# Mutations at a nanobody interface with a PadR-family regulator

A tryptophan on a β-strand marked the site, surrounded by lysines, arginines, tyrosines and a helix-borne glutamate. The target was a DNA-binding transcriptional regulator of the PadR family, and the binder was a 118-residue nanobody. All structures were modelled, and each binding verdict was a prediction drawn from them, not a measurement.

Target sequence: MDKEMMKGNIDLILLSLVADRDLYGYEMTKKLKSLSDEAYNMSEGTLYPALKRMERKGWVTSYWSAPEGERRKKYYAITEEGGSELERKRKDWASLHDLLDKAGRAYDT

Starting nanobody: EVQLVESGGGLVQPGRSLTLSCAASGFTIDDYDMGWYRQAPGKQRELVAAISYSSTYYADSVKGRFTISRDNAKNSIYLQMNSLRPEDTALYYCAALRGDDRDNPAYWGQGTQVTVSS

Predicted starting complex, target first:
Amino acid sequence: MDKEMMKGNIDLILLSLVADRDLYGYEMTKKLKSLSDEAYNMSEGTLYPALKRMERKGWVTSYWSAPEGERRKKYYAITEEGGSELERKRKDWASLHDLLDKAGRAYDT
Amino acid sequence: EVQLVESGGGLVQPGRSLTLSCAASGFTIDDYDMGWYRQAPGKQRELVAAISYSSTYYADSVKGRFTISRDNAKNSIYLQMNSLRPEDTALYYCAALRGDDRDNPAYWGQGTQVTVSS
């Protein structure tokens, strides 16, 4: 995975994960590693500052939970504002993809 | 240098109240979840309360009696302890939490003693 591309899309990536279900930080890194076929391993030094930034912006909230017999973990849940931000970021990504596809049509046939 | 300095501990009678304070320097508490831990003699240190931007946590033993708060302008957190009991006697520590691991904070204070006795 290109490092600069991933860096520019951290918020889109994390909001996408949390929109699927509530997760704690370590779960997010495990899921990203799995979804990328081991190609992307987001560090704690990248993950937690991004989560704090998103919480400050009101895109996620946090809560403490201890499912049966487990240690108490801090979970993150997407907010309504976070959902709106995710939709805006997805539209921007789709627009970029459409632009690149149009620019590439000269090669296709 | 990073420091967390607790104050406000002391000897109080059961049923009374105390407010603990923790002043941070060398970093901004805005970037961390913050917590209060306590350690009674012969026991392990336990998380009593924690505060983030959007949530608070309280151990069941103190829920309804203790209130954590933060003042980012003063770079400080507080623990209001009401209806104190002898079992609340402990050394109380302020801490800056690291990620989602409550057992390994990034920074610790030196502690302030709270003793609840007749």

Numbering was sequential along each chain and followed no antibody scheme. In the starting model, the binder's CDR1 aspartates paired with target Lys52, Arg56 and Lys74. CDR2 lay across target Glu55 and the strand bearing Ser62 and Trp64, while CDR3 reached target Gly25, Tyr48 and Arg71. Each mutant was built on the current lead, initially this starting design.

## D33Y + S54Y

Binder Asp33 formed salt bridges with target Lys52 and Lys74, and binder Ser54 hydrogen-bonded to target Glu55 and Ser62. Against the current lead, D33Y + S54Y was predicted to lose on binding and was dropped. No reliable pose emerged. Lost charge pairing or crowding by the rings could have been responsible.

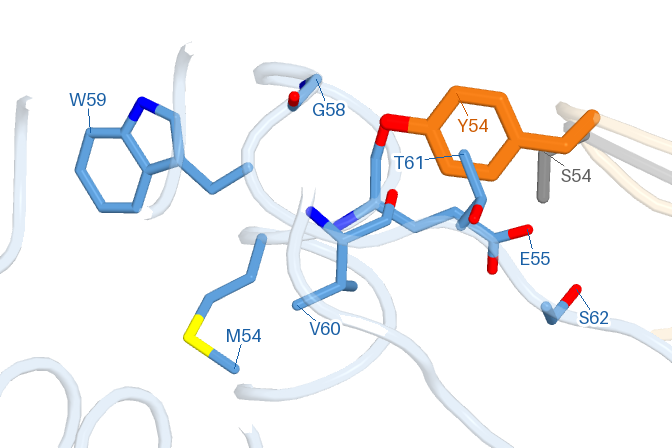
S54Y laid onto the earlier pose, with the old side chain gray, the new one orange and target residues, including Glu55, Thr61 and Ser62, blue. These views use one predicted model apiece and draw its polar contacts as dashes; the description keeps to bonds found in a majority of the models.

## Y32Q + S52N

Binder Tyr32 only grazed target Lys52, whereas binder Ser52 hydrogen-bonded to target Glu55 and Ser62. The computed annotation for Y32Q + S52N was affinity-reducing, so the lead stood. The mutant could not be placed with confidence. The longer amide may have fitted poorly where a hydroxyl had linked two partners, although Y32Q could also have contributed.

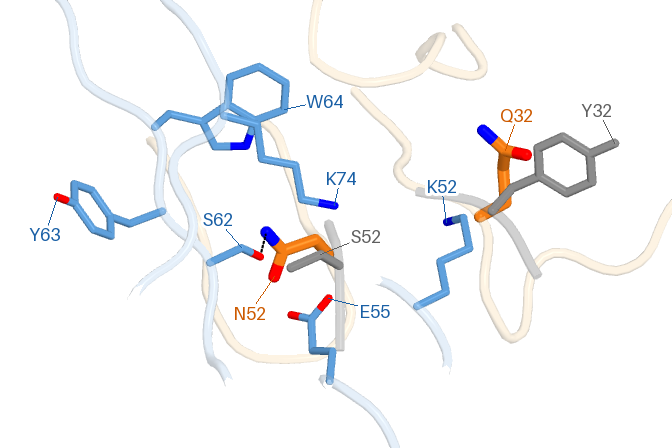
S52N and Y32Q near target Lys52, Glu55, Ser62 and Trp64.

## D100M

Asp100 in CDR3 hydrogen-bonded to the target's Gly25 backbone and to Tyr48, against which it also rested. With D100M in place, the target was predicted to be better engaged, and the mutant became the current lead.

Methionine lay against target Trp64 and Lys74, while binder Leu97 and Asp33 lost their respective packing on those residues. A flexible, nonpolar chain suits an indole ring and a lysine's hydrocarbon stem, which may have outweighed the lost hydrogen bonds.

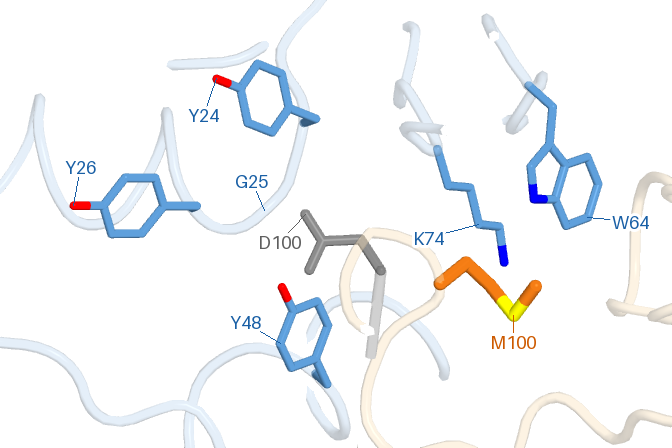
D100M among target Gly25, Tyr48, Trp64 and Lys74.

## Y53I + S54T

In CDR2, Tyr53 leaned on target Glu55 and Arg56, and Ser54 bonded to target Glu55 and Ser62 beside Thr61. The modelled effect of Y53I + S54T on binding was favorable, and both mutations were carried forward.

Ile53 extended the packing to target Lys52, and Thr54 kept all of serine's interactions. Isoleucine plausibly fitted the aliphatic stems of these charged helix residues, but neither mutation could be credited alone.

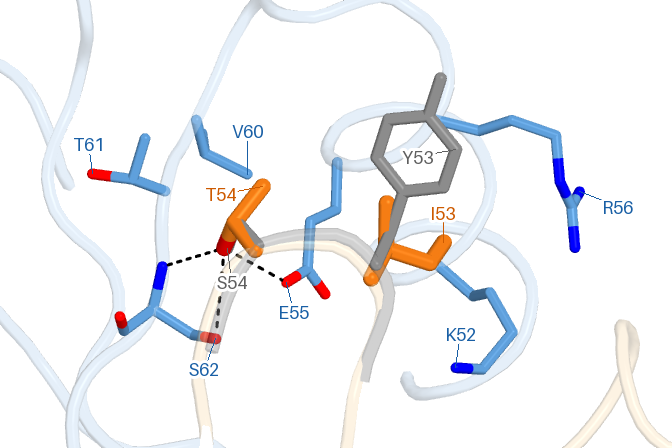
Y53I and S54T beside target Lys52, Glu55, Arg56 and Ser62.

## I53R + M100L

Binder Ile53 covered target Lys52, Glu55 and Arg56, and binder Met100 touched target Trp64 and Lys74. For predicted binding, I53R + M100L was harmful, and the pair was discarded.

Arg53 lost the contact with Lys52, while Leu100 moved to target Glu44, Leu47 and Tyr48. Binder Asp30 and Asp101 also lost hydrogen bonds. Positive charge near the basic helix residues, or withdrawal from the tryptophan, might have explained the decline.

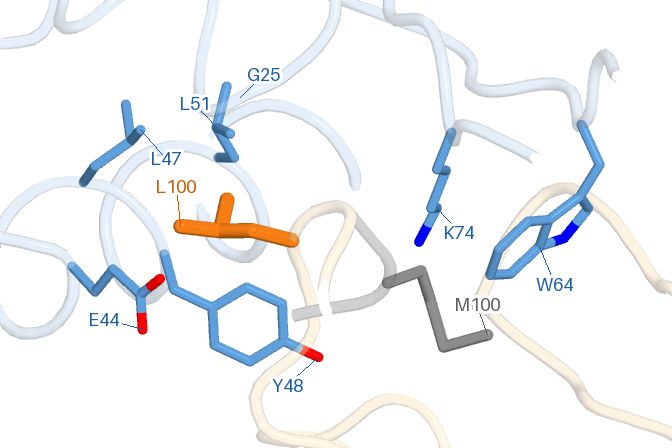
M100L with target Glu44, Leu47, Tyr48, Trp64 and Lys74.

## T54L

Binder Thr54 hydrogen-bonded to target Glu55 and Ser62 and sat against Thr61. Following T54L, the binder was expected to hold the target far less tightly, and threonine stayed. Modelling gave no dependable pose. Leucine removed the hydroxyl and added bulk, suggesting a need for a small polar residue, in keeping with the earlier mutant containing S54Y.

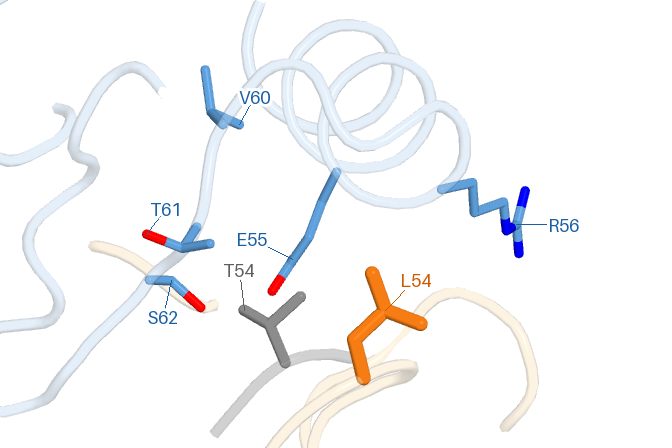
T54L near target Glu55, Thr61 and Ser62.

## S55A

Ser55 in CDR2 bonded to the backbone and side chain of target Ser62 and touched Trp64. Against the current lead, S55A lost on computed binding and was not kept.

Alanine still touched Trp64, as did binder Ala50, but the bonds to Ser62 disappeared, along with that between binder Asp101 and target Tyr48. A methyl group apparently did not repay the loss of the hydroxyl in this setting.

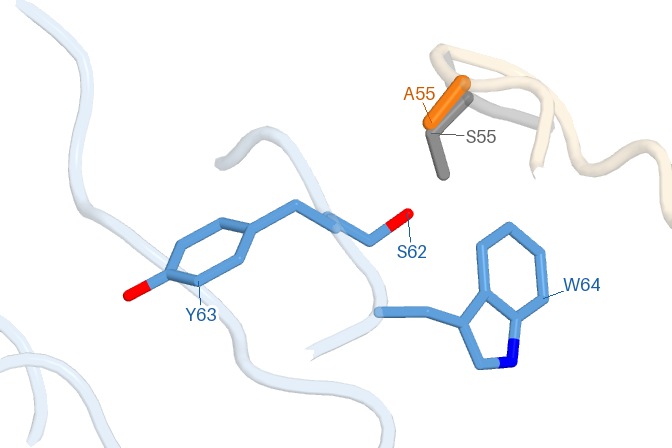
S55A beside target Ser62, Tyr63 and Trp64.

## I29V

Ile29 in CDR1 made no persistent contact with the target. The prediction for I29V was affinity-neutral, and the lead was unchanged. Valine likewise stayed out of the interface, which probably explained why trimming a carbon mattered little.

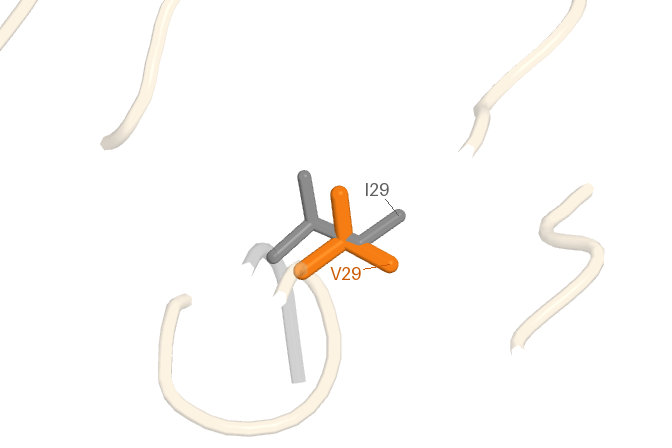
I29V, with no target residue close enough to be drawn.

## D31Y + I53L + Y57D

Binder Asp31 paired with target Arg56, binder Ile53 rested on the same helix, and Tyr57 in CDR2 lay against target Trp64 and Arg72. With D31Y + I53L + Y57D in place, modelled engagement was far worse, and the mutant was rejected.

No trustworthy pose was available to interpret. Removing a salt bridge and an aromatic contact together was a plausible cause, though the individual costs were unresolved.

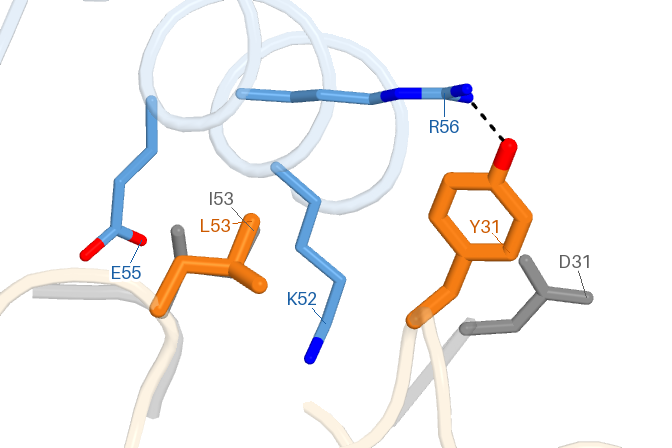
I53L and D31Y near target Lys52, Glu55 and Arg56.

## M100D + R102T + D103E

In CDR3, Met100 contacted target Trp64 and Lys74, Arg102 skimmed target Tyr26 and Glu44, and Asp103 paired with target Arg72. The predicted effect of M100D + R102T + D103E was favorable, giving a new current lead.

The restored Asp100 nestled among target Tyr24, Gly25, Tyr48 and Lys73. It hydrogen-bonded to Tyr48 and the Gly25 and Tyr26 backbones, and its main chain bonded to that of Lys74. Thr102 met target Arg72, and Glu103 met target Arg71.

Backbone amides at the start of a helix are good partners for a carboxylate. Since methionine had earlier outperformed aspartate, the preference probably depended on the neighbors, perhaps on the removal of binder Arg102 from a basic region.

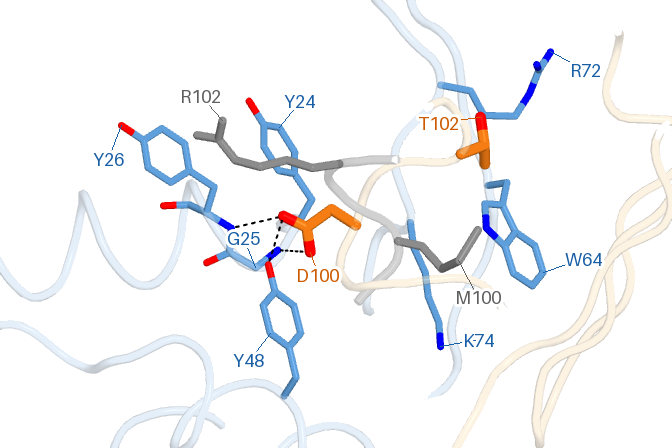
M100D and R102T with target Gly25, Tyr26, Tyr48, Arg72 and Lys74.

## D30S

Asp30 in CDR1 held target Arg56 through a backbone hydrogen bond and a salt bridge. For computed binding, D30S was inconsequential, and the lead kept aspartate. Serine preserved only the backbone bond. The salt bridge seemed dispensable, possibly because binder Asp31 also paired with that arginine.

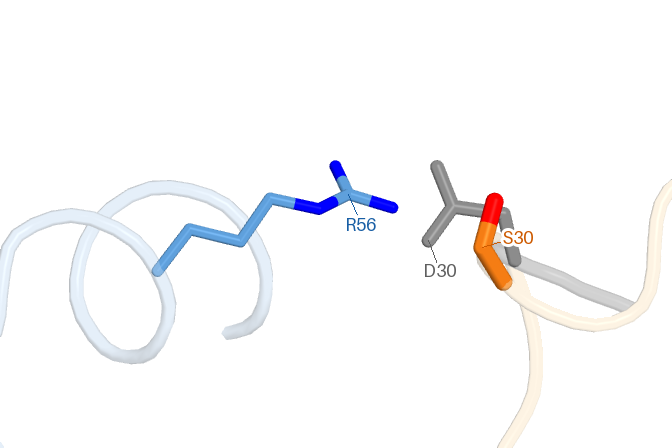
D30S beside target Arg56.

## D31Y + I53T + L97I

Binder Asp31 formed a salt bridge with target Arg56, binder Ile53 covered the adjoining helix surface, and Leu97 in CDR3 brushed target Trp64. Following D31Y + I53T + L97I, much weaker binding was predicted, and none was retained.

Tyr31 scarcely reached target Lys52, to which Thr53 hydrogen-bonded, and Ile97 had no stable contact. Arg56 lost its salt bridges to both binder Asp30 and Asp31, and binder Arg70 approached the like-charged Lys52. Poorer charge matching was a reasonable explanation, though no mutation was isolated.

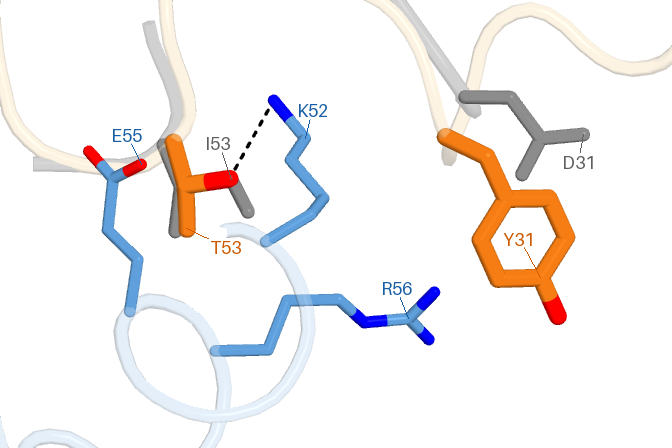
I53T and D31Y with target Lys52, Glu55 and Arg56.

## I51V + L97D + D101R

Binder Ile51 and Leu97 lay at the fringe of target Trp64, while Asp101 in CDR3 paired with target Arg71 and Lys73. Against the current lead, I51V + L97D + D101R was expected to lose on binding and was set aside.

Val51 remained peripheral, Asp97 found no steady partner, and Arg101 paired with target Glu44. Binder Asp100 lost some packing. The new salt bridge may not have compensated for those surrendered and for the disturbance to the loop.

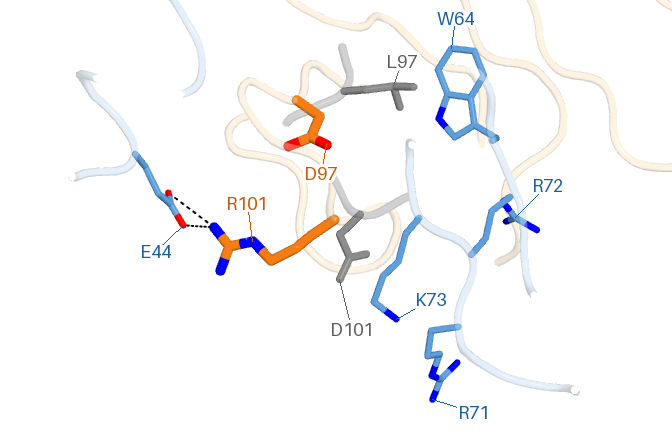
D101R and L97D among target Glu44, Trp64, Arg71 and Lys73.

## D33Q

Binder Asp33 bridged target Lys52 and Lys74 and touched Trp64, although it sat near the like-charged Glu55. D33Q was annotated as strongly affinity-reducing in the prediction, so aspartate remained.

Glutamine hydrogen-bonded to Lys74 and rested against it, but both salt bridges were gone, and binder Asp31 switched from target Arg56 to Lys52. This single mutation suggested that a neutral amide could not replace the negative charge between the lysines.

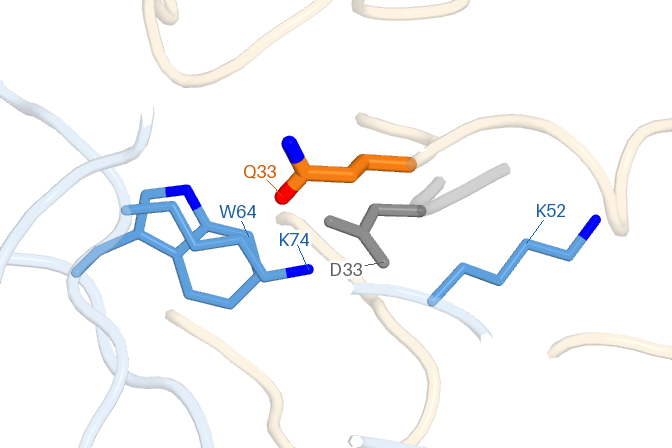
D33Q with target Lys52, Trp64 and Lys74.

## D33L + Y57H + G99P

Binder Asp33 paired with the same lysines, binder Tyr57 touched target Trp64 and bonded to Arg72, and Gly99 in CDR3 lightly contacted target Tyr48 and Lys74. With D33L + Y57H + G99P in place, predicted engagement was much poorer, and the lead stood.

The binding pose was uncertain. Given D33Q, loss of the carboxylate might have sufficed, but the smaller ring and rigid proline could have added to the cost.

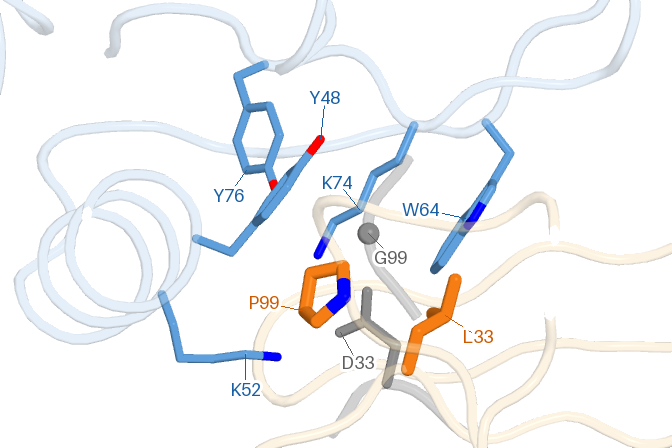
D33L and G99P laid onto the earlier pose near target Tyr48, Lys52, Trp64 and Lys74.

## D100Y

Binder Asp100 hydrogen-bonded to target Tyr48 and the backbones of Gly25, Tyr26 and Lys74. The computed effect of D100Y on binding was unfavorable, and it was not adopted.

Tyrosine lay against target Tyr24, Tyr26 and Lys73 but kept only the main-chain bond to Lys74. Binder Asp101 also lost its salt bridge to Lys73. Aromatic packing apparently could not replace the polar network in this version of the loop.

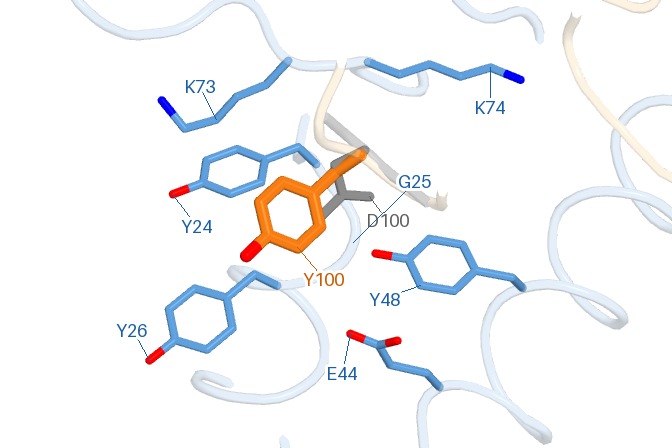
D100Y among target Tyr24, Tyr26, Tyr48, Lys73 and Lys74.

## S55G

In the current lead, binder Ser55 retained only a hydrogen bond to the backbone of target Ser62. For predicted binding, S55G was beneficial, and the mutant took over as lead.

Glycine made only faint contact with target Ser62 and Trp64. Elsewhere, target Arg72 gained packing from framework Leu47 and a hydrogen bond from binder Thr102, while CDR3 contacts with target Lys73 were lost. The local contacts did not explain the gain. Glycine may have allowed a backbone adjustment unavailable to alanine, although S55A had been tested in an earlier lead.

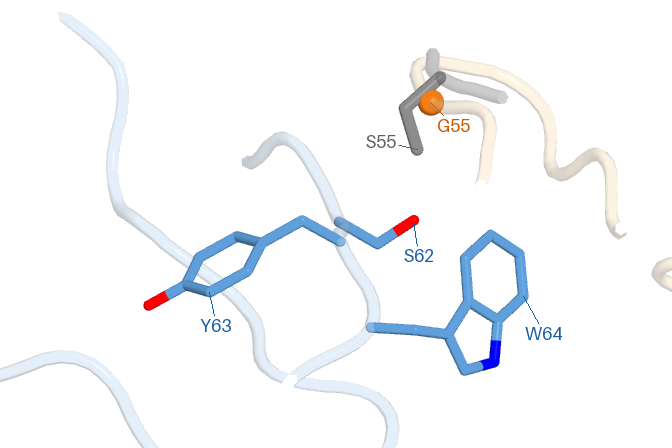
S55G beside target Ser62, Tyr63 and Trp64.

## S52N + G99K

Binder Ser52 bonded to target Glu55 and Ser62 and touched Trp64, while binder Gly99 grazed target Tyr48 and Lys74. Following S52N + G99K, the nanobody was expected to bind far less tightly, and both mutations were dropped.

Asn52 bonded to Ser62 and Trp64 but no longer to Glu55, and Lys99 leaned on Tyr48. Binder Asp33 lost its salt bridge to target Lys52. Either the rearranged hydrogen bonds or added positive charge on a basic surface could have been responsible.

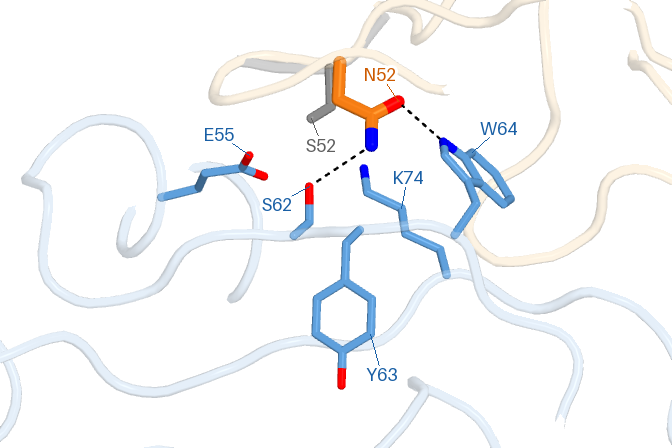
S52N with target Glu55, Ser62 and Trp64.

## E103D

Glu103 in CDR3 lay against target Arg71 and formed a salt bridge with it. Against the current lead, E103D was predicted to tie on binding, and glutamate was kept. The shorter aspartate preserved the salt bridge without the packing, suggesting that chain length mattered little here.

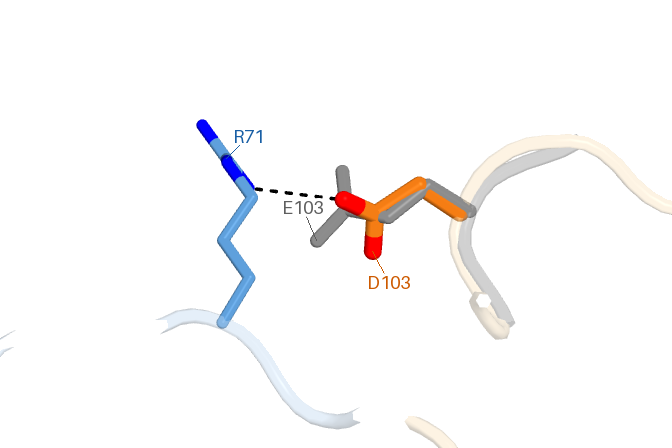
E103D beside target Arg71.

## The resulting design

The best design overall differed from the start by Y53I + S54T + S55G + R102T + D103E. Its predicted binding was far better than that of the starting nanobody, and its interface was modelled with confidence.

Final sequence: EVQLVESGGGLVQPGRSLTLSCAASGFTIDDYDMGWYRQAPGKQRELVAAISITGTYYADSVKGRFTISRDNAKNSIYLQMNSLRPEDTALYYCAALRGDDTENPAYWGQGTQVTVSS

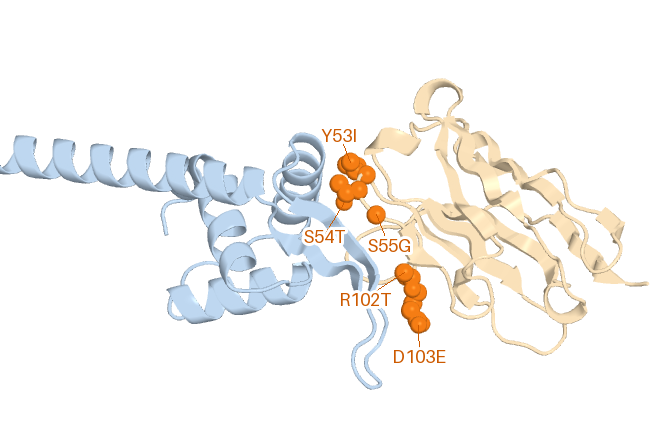
The whole final complex, with the target pale blue, the binder pale orange and side chains that differ from the start as orange spheres.

## What the predictions favored

The predictions favored an acidic binder face against this largely basic site. The clearest requirement was binder Asp33, paired with target Lys52 and Lys74. Binder Asp31 met target Arg56, although it was only tested in combination, and either acid at binder position 103 served target Arg71.

In CDR2, the preferred arrangement placed small hydroxyl residues at positions 52 and 54 against target Glu55 and Ser62, with isoleucine at binder position 53 and glycine at 55. Binder Ala50 and Tyr57 helped cover target Trp64. At binder position 100, methionine was preferred in the original CDR3, but the best design used aspartate, alongside Thr102 and Glu103, to bond with the target backbone at Gly25 and Tyr26.

Single mutations argued against a neutral amide at binder position 33, nonpolar bulk at 54, alanine at 55 and tyrosine at 100. Combined mutations argued more tentatively against asparagine at binder position 52, replacing Asp31 or Tyr57, and adding positive charge at 53, 99 or 101.